Side-chain changes in a nanobody designed against a bacterial 8-oxo-dGTP diphosphatase

The target is a bacterial 8-oxo-dGTP diphosphatase: MLDIVAAILTNENDEILITKIAEGKNNGGCFEFPGGKIENGETRREALAREVKEELDIDIKVGEYFGESVYNDGGLGIKLNAFKGEIVSGDIKLSVHDEYKWVKKDELKDFKFLPADEKIVEELIAN

The starting nanobody, numbered sequentially rather than by an antibody scheme, is: EVQLVESGGGLVQPGRSLTLSCAASGFTVSKNFMGWYRQAPGKQRELVAAILSGQTNYADSVKGRFTISRDNAKNSIYLQMNSLRPEDTALYYCAKIFHPKLFLFNDDAVDYWGQGTQVTVSS

Modelled complex:
Amino acid sequence: MLDIVAAILTNENDEILITKIAEGKNNGGCFEFPGGKIENGETRREALAREVKEELDIDIKVGEYFGESVYNDGGLGIKLNAFKGEIVSGDIKLSVHDEYKWVKKDELKDFKFLPADEKIVEELIAN
Amino acid sequence: EVQLVESGGGLVQPGRSLTLSCAASGFTVSKNFMGWYRQAPGKQRELVAAILSGQTNYADSVKGRFTISRDNAKNSIYLQMNSLRPEDTALYYCAKIFHPKLFLFNDDAVDYWGQGTQVTVSS
């Protein structure tokens, strides 16, 4: 089971940040919540702040644990640990994604997400 | 220029062990999601082991027999294959996986492939 982290970043308008995976593979055009790997010696919160800084060039305040999504196939799997957060400084500058959008919770259903992120989307919409 | 070079394949008898090596250049192995895939004759290529940071993951078919590991100083990953069976016969590929969430969607998740190294398990 590979542990990874993701950020549910909200702005002052209660919009949630979603990021689009770069084109070129079958999952081009899919959205995800930004995040990534946990490095040795990091807490999940430390890893999330680092990954968001690397990918989006922003500093965030990592808030409450939101939930998890577990996706398994044939013994191979990931556990996506989602945390709420807010931007504290910087302007978004993409390095690995093709685009970003700020969207209302009700609009999340209009976008195609990676399977691991879909459970997080469902939980966001239900709450 | 990104390159992945596998070695260590060969012909072995059932029940024996082999260690595969993959030397990487053009990127840092410890910063990336890496895996070993295999393709048996007439079959689709399948992921058998993956490593991300200090975390490892294995397909059910190899769990308990195969171990993926990393040597940061040599910028390399390894696959220790124990208790080899005839059904492990395949061309084994080292791979750099594009994104941690994509490896579950088949080989479309792979940025770069090695050339492959043949493992044949036969009497």

All structures and outcomes described here are computed predictions, and no binding has been measured.

The first candidate introduces N57E/V110D into the starting design, which serves as the template. In CDR2, Asn57 hydrogen-bonds to the target backbone at Met1 and Gly77 and rests against Leu2 and Leu76, while Val110 in CDR3 has no stable contact. The pair scores below the template and is dropped. Asp110 forms a salt bridge with target Lys25, but Glu57 loses Gly77 and Leu76, perhaps because it is too long for the site.

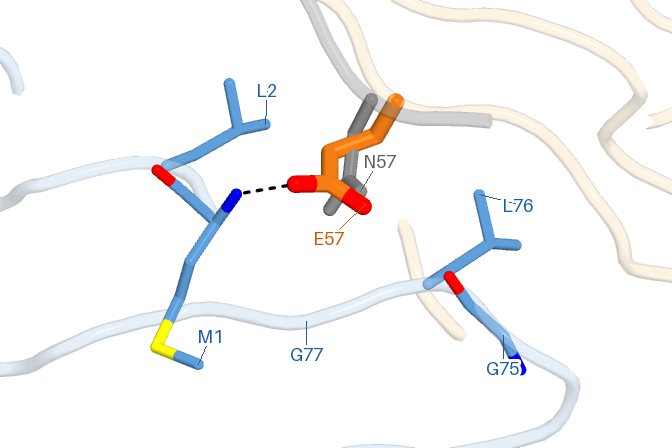
N57E beside target Met1, Leu2, Leu76 and Gly77, with the old side chain gray, the new one orange and target residues blue. The close-ups each come from a single predicted structure, whose polar contacts are dashed; only those that persist from model to model count as bonds in the text.

Y58T replaces a CDR2 tyrosine that only grazes the target loop from Gly74 to Leu76. Predicted binding is essentially unchanged, and Tyr58 stays. Threonine still brushes Gly75 and Leu76, suggesting that the ring contributes little to the interface.

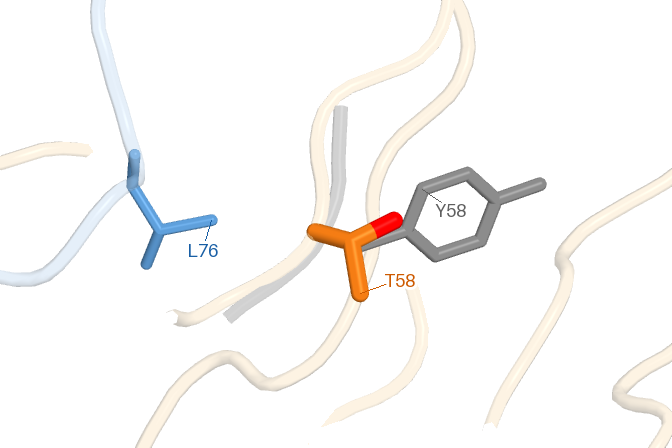
Y58T next to target Leu76.

F33V/L52V/P100I alters all three CDRs. Phe33 lies against target Leu2, Leu52 against target Leu2 and Lys37, and Pro100 against target Ile4. The candidate comes out about level and is not adopted. Val33 loses its contact, Val52 keeps both partners, and Ile100 adds Lys37, while binder Lys31 loses its backbone hydrogen bond to that lysine. Gains and losses may cancel.

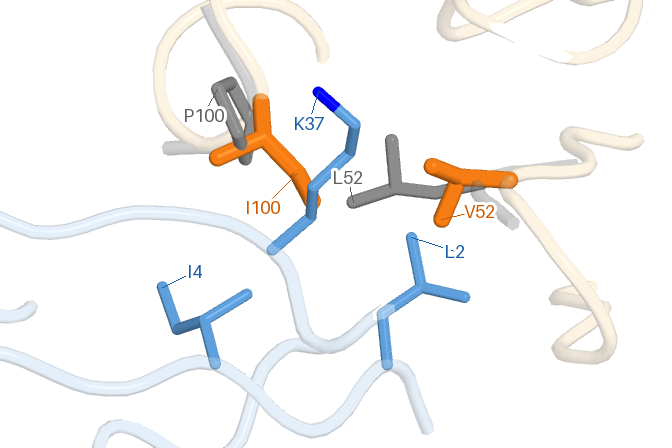
L52V and P100I with target Leu2, Ile4 and Lys37.

N57D changes only the asparagine that bonds to the backbone of target Met1 and Gly77. Predicted binding is improved, and Asp57 enters the template. It keeps those bonds and the contacts with Leu2 and Leu76, so no new contact explains the gain. Aspartate is nearly the size of asparagine, and plausibly preserves the fit while placing a negative charge near the amino terminus of the modelled target chain.

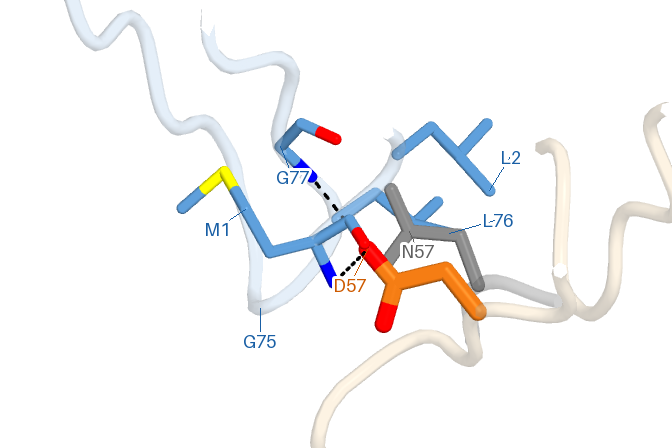
N57D among target Met1, Leu2, Leu76 and Gly77.

T56W/V110D involves two peripheral residues, Thr56 in CDR2 and Val110 in CDR3, which lightly touch target Leu2 and Lys25, respectively. The combination is expected to hurt and is set aside. Trp56 gains little contact for its bulk, and Asp110 again pairs with Lys25. Neither mutation is isolated, but this salt bridge now appears in two losing candidates, so it may not repay the cost of stripping water from the charges.

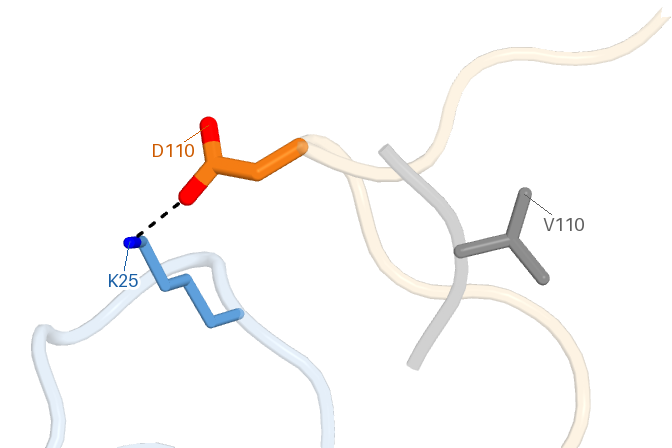
V110D near target Lys25, with the old binder laid onto the new pose.

In CDR3, P100I/N106G replaces the proline on target Ile4 and an asparagine that skims target Asn26. The prediction hardly moves, and the template stands. Ile100 extends to target Gly36 and Lys37, whereas Gly106 makes no lasting contact. Isoleucine again seems tolerated, although its wider reach brings no net benefit in this pairing.

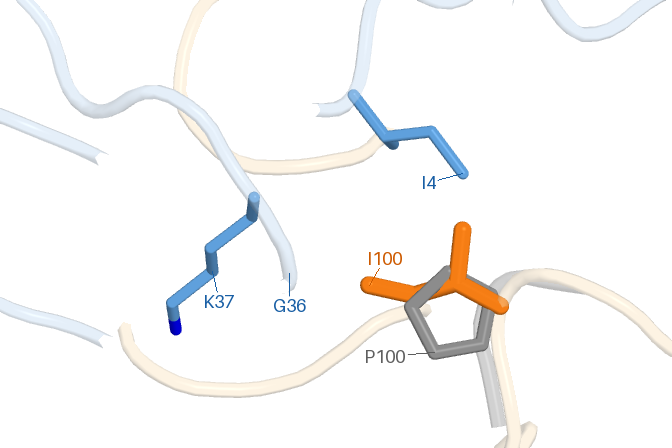
P100I with target Ile4, Gly36 and Lys37.

G54L/Q55E/D57M rewrites much of CDR2. Gly54 sits close to target Asn40, Gln55 contacts target Leu2 and bonds to the backbone of Asp3, and Asp57 bonds to target Met1 and Gly77. The candidate is expected to be a weaker binder and is discarded. Leu54 settles against Asn40, but Glu55 merely brushes Met1, and Met57 retains only Leu2. The added nonpolar contact probably cannot replace the hydrogen bonds lost from the target backbone.

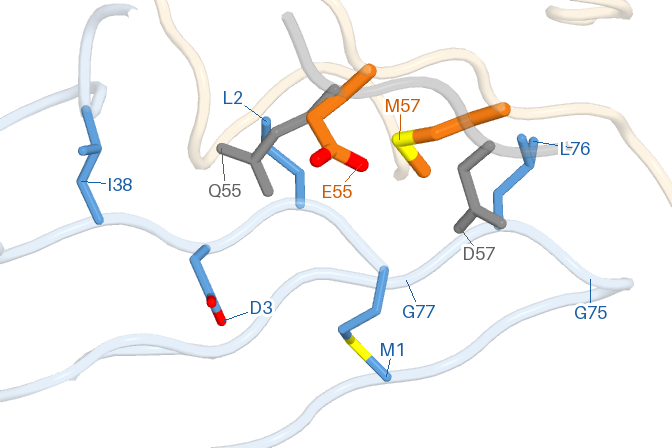
D57M and Q55E with target Met1, Leu2, Asp3, Leu76 and Gly77.

K31E/D108N reverses the charge of Lys31 in CDR1, whose backbone bonds to target Lys37, and neutralizes Asp108 in CDR3, which bonds to target Asn26. It scores about the same as the template, which is retained. Glu31 keeps its bond, as suits an interaction made by the main chain. Asn108 loses its contact, at a cost that is either small or offset by Glu31.

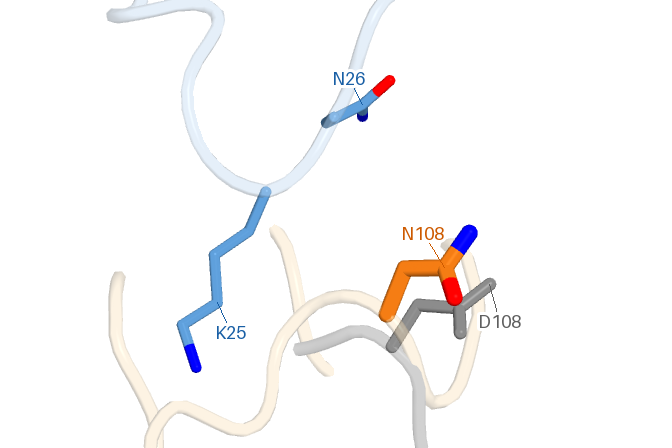
D108N near target Lys25 and Asn26.

D57K puts lysine in place of the aspartate that links target Met1 and Gly77. Predicted binding is greatly reduced, and Asp57 stays. The complex can no longer be modelled with confidence, so no new contacts can be described. A long, positive side chain probably conflicts with a site suited to a short hydrogen-bonding one, preferably acidic, a reading that also fits the glutamate and methionine candidates.

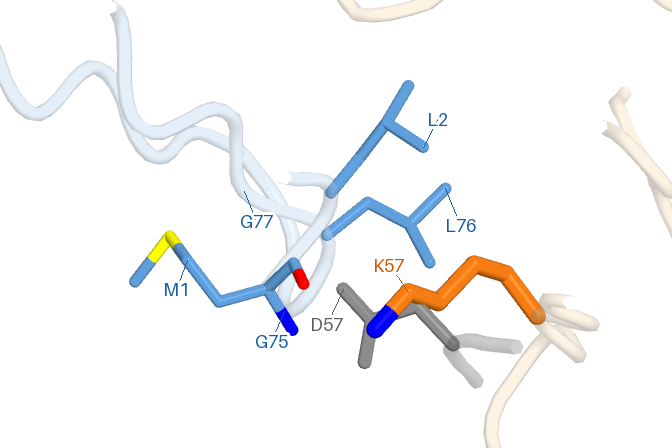
D57K with target Met1, Leu2, Leu76 and Gly77.

S53W/L104I enlarges a CDR2 serine at the edge of target residues 37 to 39 and reshapes a CDR3 leucine nestled among target Tyr71, Leu76, Gly77 and Ile78. The candidate comes out behind in the prediction and is not kept. Trp53 leans on target Glu39, while Ile104 holds only Tyr71. Branching nearer the backbone may stop isoleucine from filling this hydrophobic patch, though the tryptophan could also be responsible.

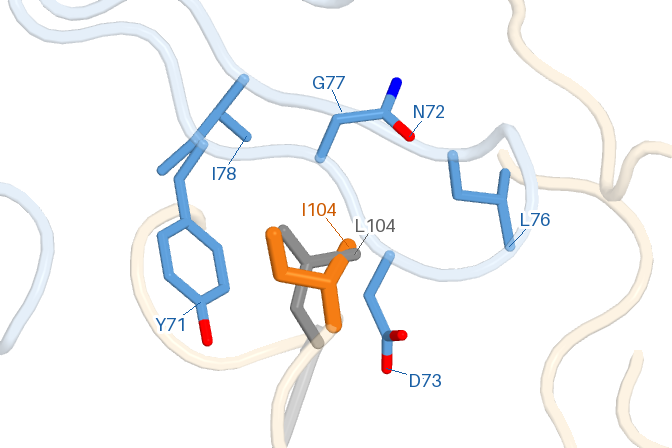
L104I with target Tyr71, Leu76, Gly77 and Ile78.

S53W/A59S/L102Y combines the same tryptophan with mutations at Ala59, in glancing contact with target Gly74 and Leu76, and at Leu102, which lies against target Asn27 and Leu114. It scores far below the template and is rejected. Trp53 meets target Glu39 and Asn40, Ser59 remains marginal, and Tyr102 adds target Ile21 and a bond to the Asn27 backbone. These contacts do not explain the drop, although Trp53 is now common to two unfavorable candidates.

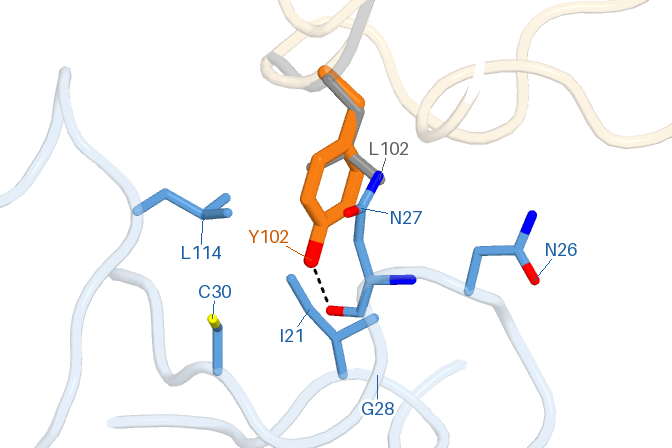
L102Y with target Ile21, Asn27 and Leu114.

K101Y replaces a CDR3 lysine that runs along target Ile4, Ile78, Leu80 and Leu114, forms salt bridges with Glu32 and Asp117, and bonds to the target backbone at Phe33. The mutation is expected to hurt, so Lys101 remains. Tyrosine preserves the hydrophobic contacts but none of the polar ones. The pocket therefore seems to favor a positive charge at the end of a nonpolar stalk.

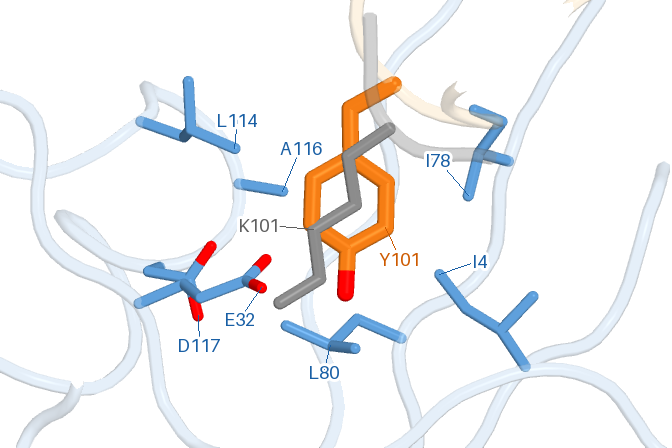
K101Y among target Ile4, Glu32, Ile78, Leu80, Leu114 and Asp117.

F98Y/F103Y/L104Y places three tyrosines in CDR3, where Phe98 contacts target Lys25, Phe103 contacts target Leu2 and Ile78, and Leu104 occupies the patch beside target Tyr71. Predicted binding is about the same, and none is carried forward. Tyr98 loses Lys25, Tyr103 gains target Leu76 and a bond to the Gly77 backbone, and Tyr104 keeps most of the leucine's partners. The patch appears to have room for aromatic rings, with no evident advantage.

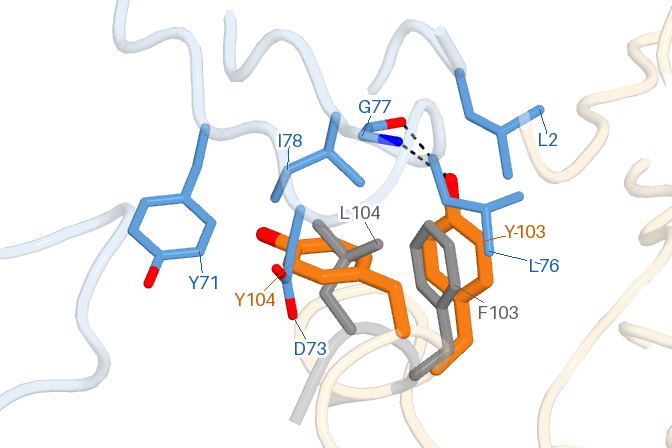
F103Y and L104Y with target Leu2, Tyr71, Leu76, Gly77 and Ile78.

L52N/N106G exchanges the CDR2 leucine resting on target Lys37 and removes the side chain that skims target Asn26. The pair comes out ahead in the prediction and becomes the template. Asn52 hydrogen-bonds to the backbone of target Ile38, while Gly106 has no stable partner. Nearby, binder Lys31, Phe33 and Gln55 gain interactions with target Glu39, Ile4 and Asp3, respectively. The new backbone bond is a plausible cause, since N106G appeared earlier in a neutral candidate, but L52N is not tested alone.

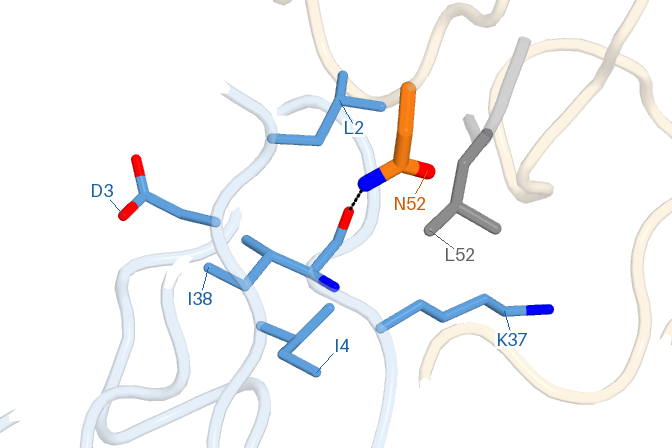
L52N with target Asp3, Ile4, Lys37 and Ile38.

F98K/F105V/G106N restores Asn106 and changes two CDR3 phenylalanines. In this template, Phe98 and Gly106 make no persistent contact, and Phe105 lies against target Tyr71 and Pro115. The candidate is expected to be a stronger binder, and all three mutations are adopted. Lys98 remains unengaged, Val105 keeps both partners, and Asn106 contacts target Asn26 and bonds to Asn27, to which binder Asp108 also gains a bond. The smaller valine may let CDR3 settle against these asparagines, although the individual effects cannot be separated.

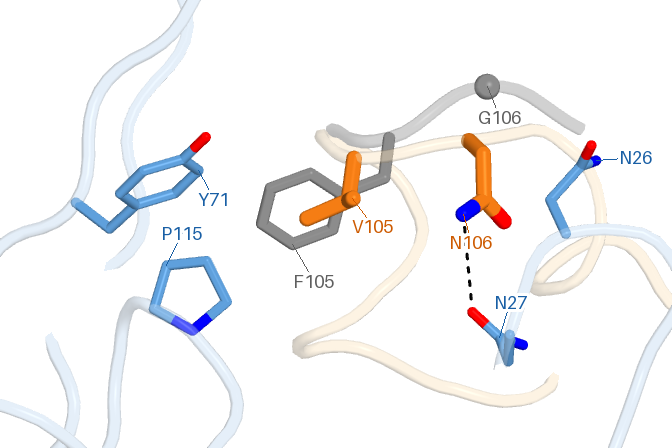
F105V and G106N with target Asn26, Asn27, Tyr71 and Pro115.

D57Q/V105F/N106G replaces the aspartate bonded to target Met1 and Gly77, the valine on target Tyr71 and Pro115, and the asparagine bonded to target Asn27. Predicted binding is reduced, leaving the template as it is. Gln57 keeps the Gly77 bond but not the one to Met1, Phe105 shifts to target Asn26 and Asn27, and Gly106 loses contact. Either the longer, neutral residue at 57 or the rearranged CDR3 could account for the decline.

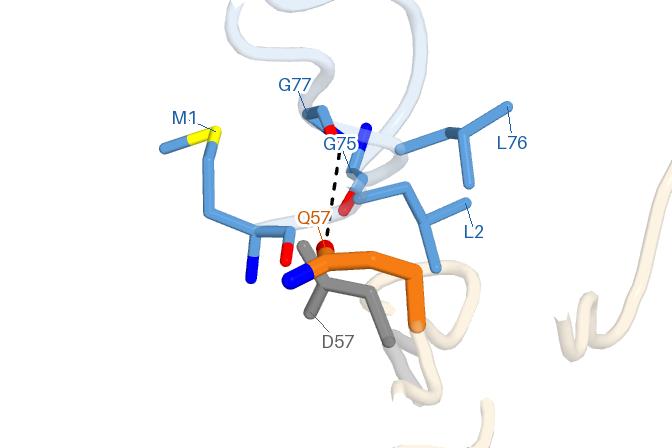
D57Q with target Met1, Leu2, Leu76 and Gly77.

Y58F removes the hydroxyl from the tyrosine on the fringe of target Gly74 to Leu76. The candidate scores roughly level and is not taken up. Phenylalanine touches the same loop just as lightly, which, together with the threonine result, suggests a permissive position.

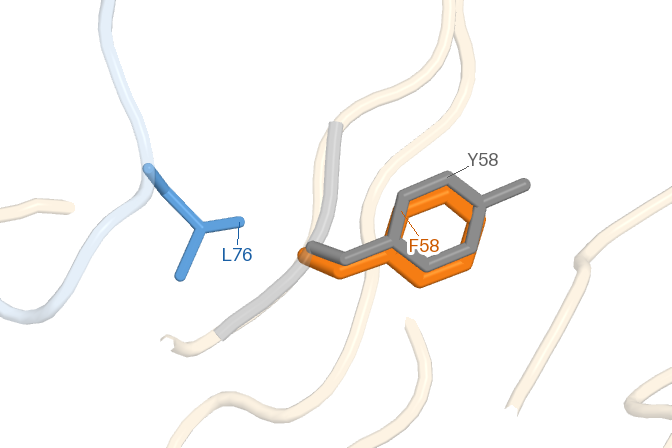
Y58F next to target Leu76.

P100L/L104G replaces the proline against target Ile4 and Gly36, along with the leucine against target Tyr71, Leu76, Gly77 and Ile78. It falls far behind in the prediction and is dropped. Leu100 moves to target Leu2 and Ile78, Gly104 only grazes target Asp73, and binder Val105 and Asn106 lose their links to Pro115 and Asn27. Emptying the hydrophobic patch probably contributes, and losing a proline while gaining a glycine may also loosen CDR3.

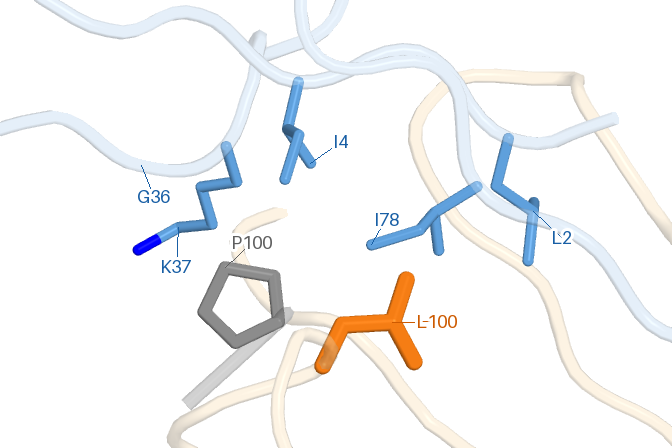
P100L with target Leu2, Ile4, Gly36, Lys37 and Ile78.

The best design overall carries L52N/N57D/F98K/F105V, scores far above the starting nanobody and has a confidently predicted interface: EVQLVESGGGLVQPGRSLTLSCAASGFTVSKNFMGWYRQAPGKQRELVAAINSGQTDYADSVKGRFTISRDNAKNSIYLQMNSLRPEDTALYYCAKIKHPKLFLVNDDAVDYWGQGTQVTVSS

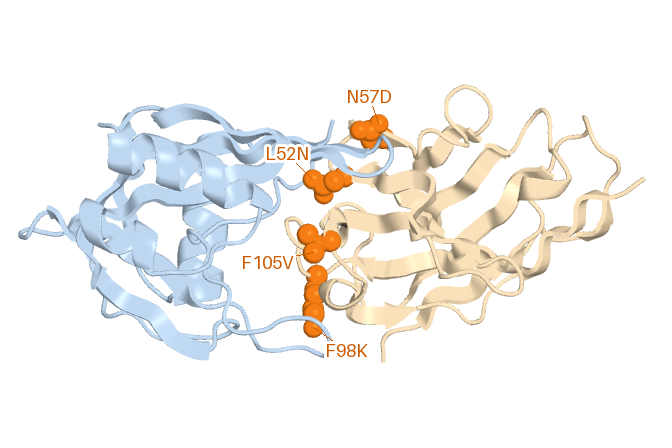
The final complex, with the target pale blue, the binder pale orange and side chains that differ from the start as orange spheres.

Against this target, the predictions favor a CDR2 that hydrogen-bonds to exposed backbone. Binder position 57 does best with a short, acidic side chain between target Met1 and Gly77, supported by Asn52 at target Ile38 and Gln55 at target Asp3. In CDR3, they favor lysine at 101 to reach target Glu32 and Asp117, and a side chain such as leucine at 104 to cover target Tyr71, Leu76 and Ile78. The best design also combines a compact Val105 with polar Asn106 and Asp108, the latter two engaging target Asn26 and Asn27. Binder position 58 appears tolerant.

The clearest things to avoid are lysine at 57 and loss of the charge at 101. With less certainty, because they occur alongside other mutations, the predictions also disfavor other long side chains at 57, isoleucine or glycine at 104, tryptophan at 53 and aspartate at 110. Extra contacts alone are no assurance of better predicted binding, and are best sought without disturbing the backbone bonds, the lysine pocket or the hydrophobic patch.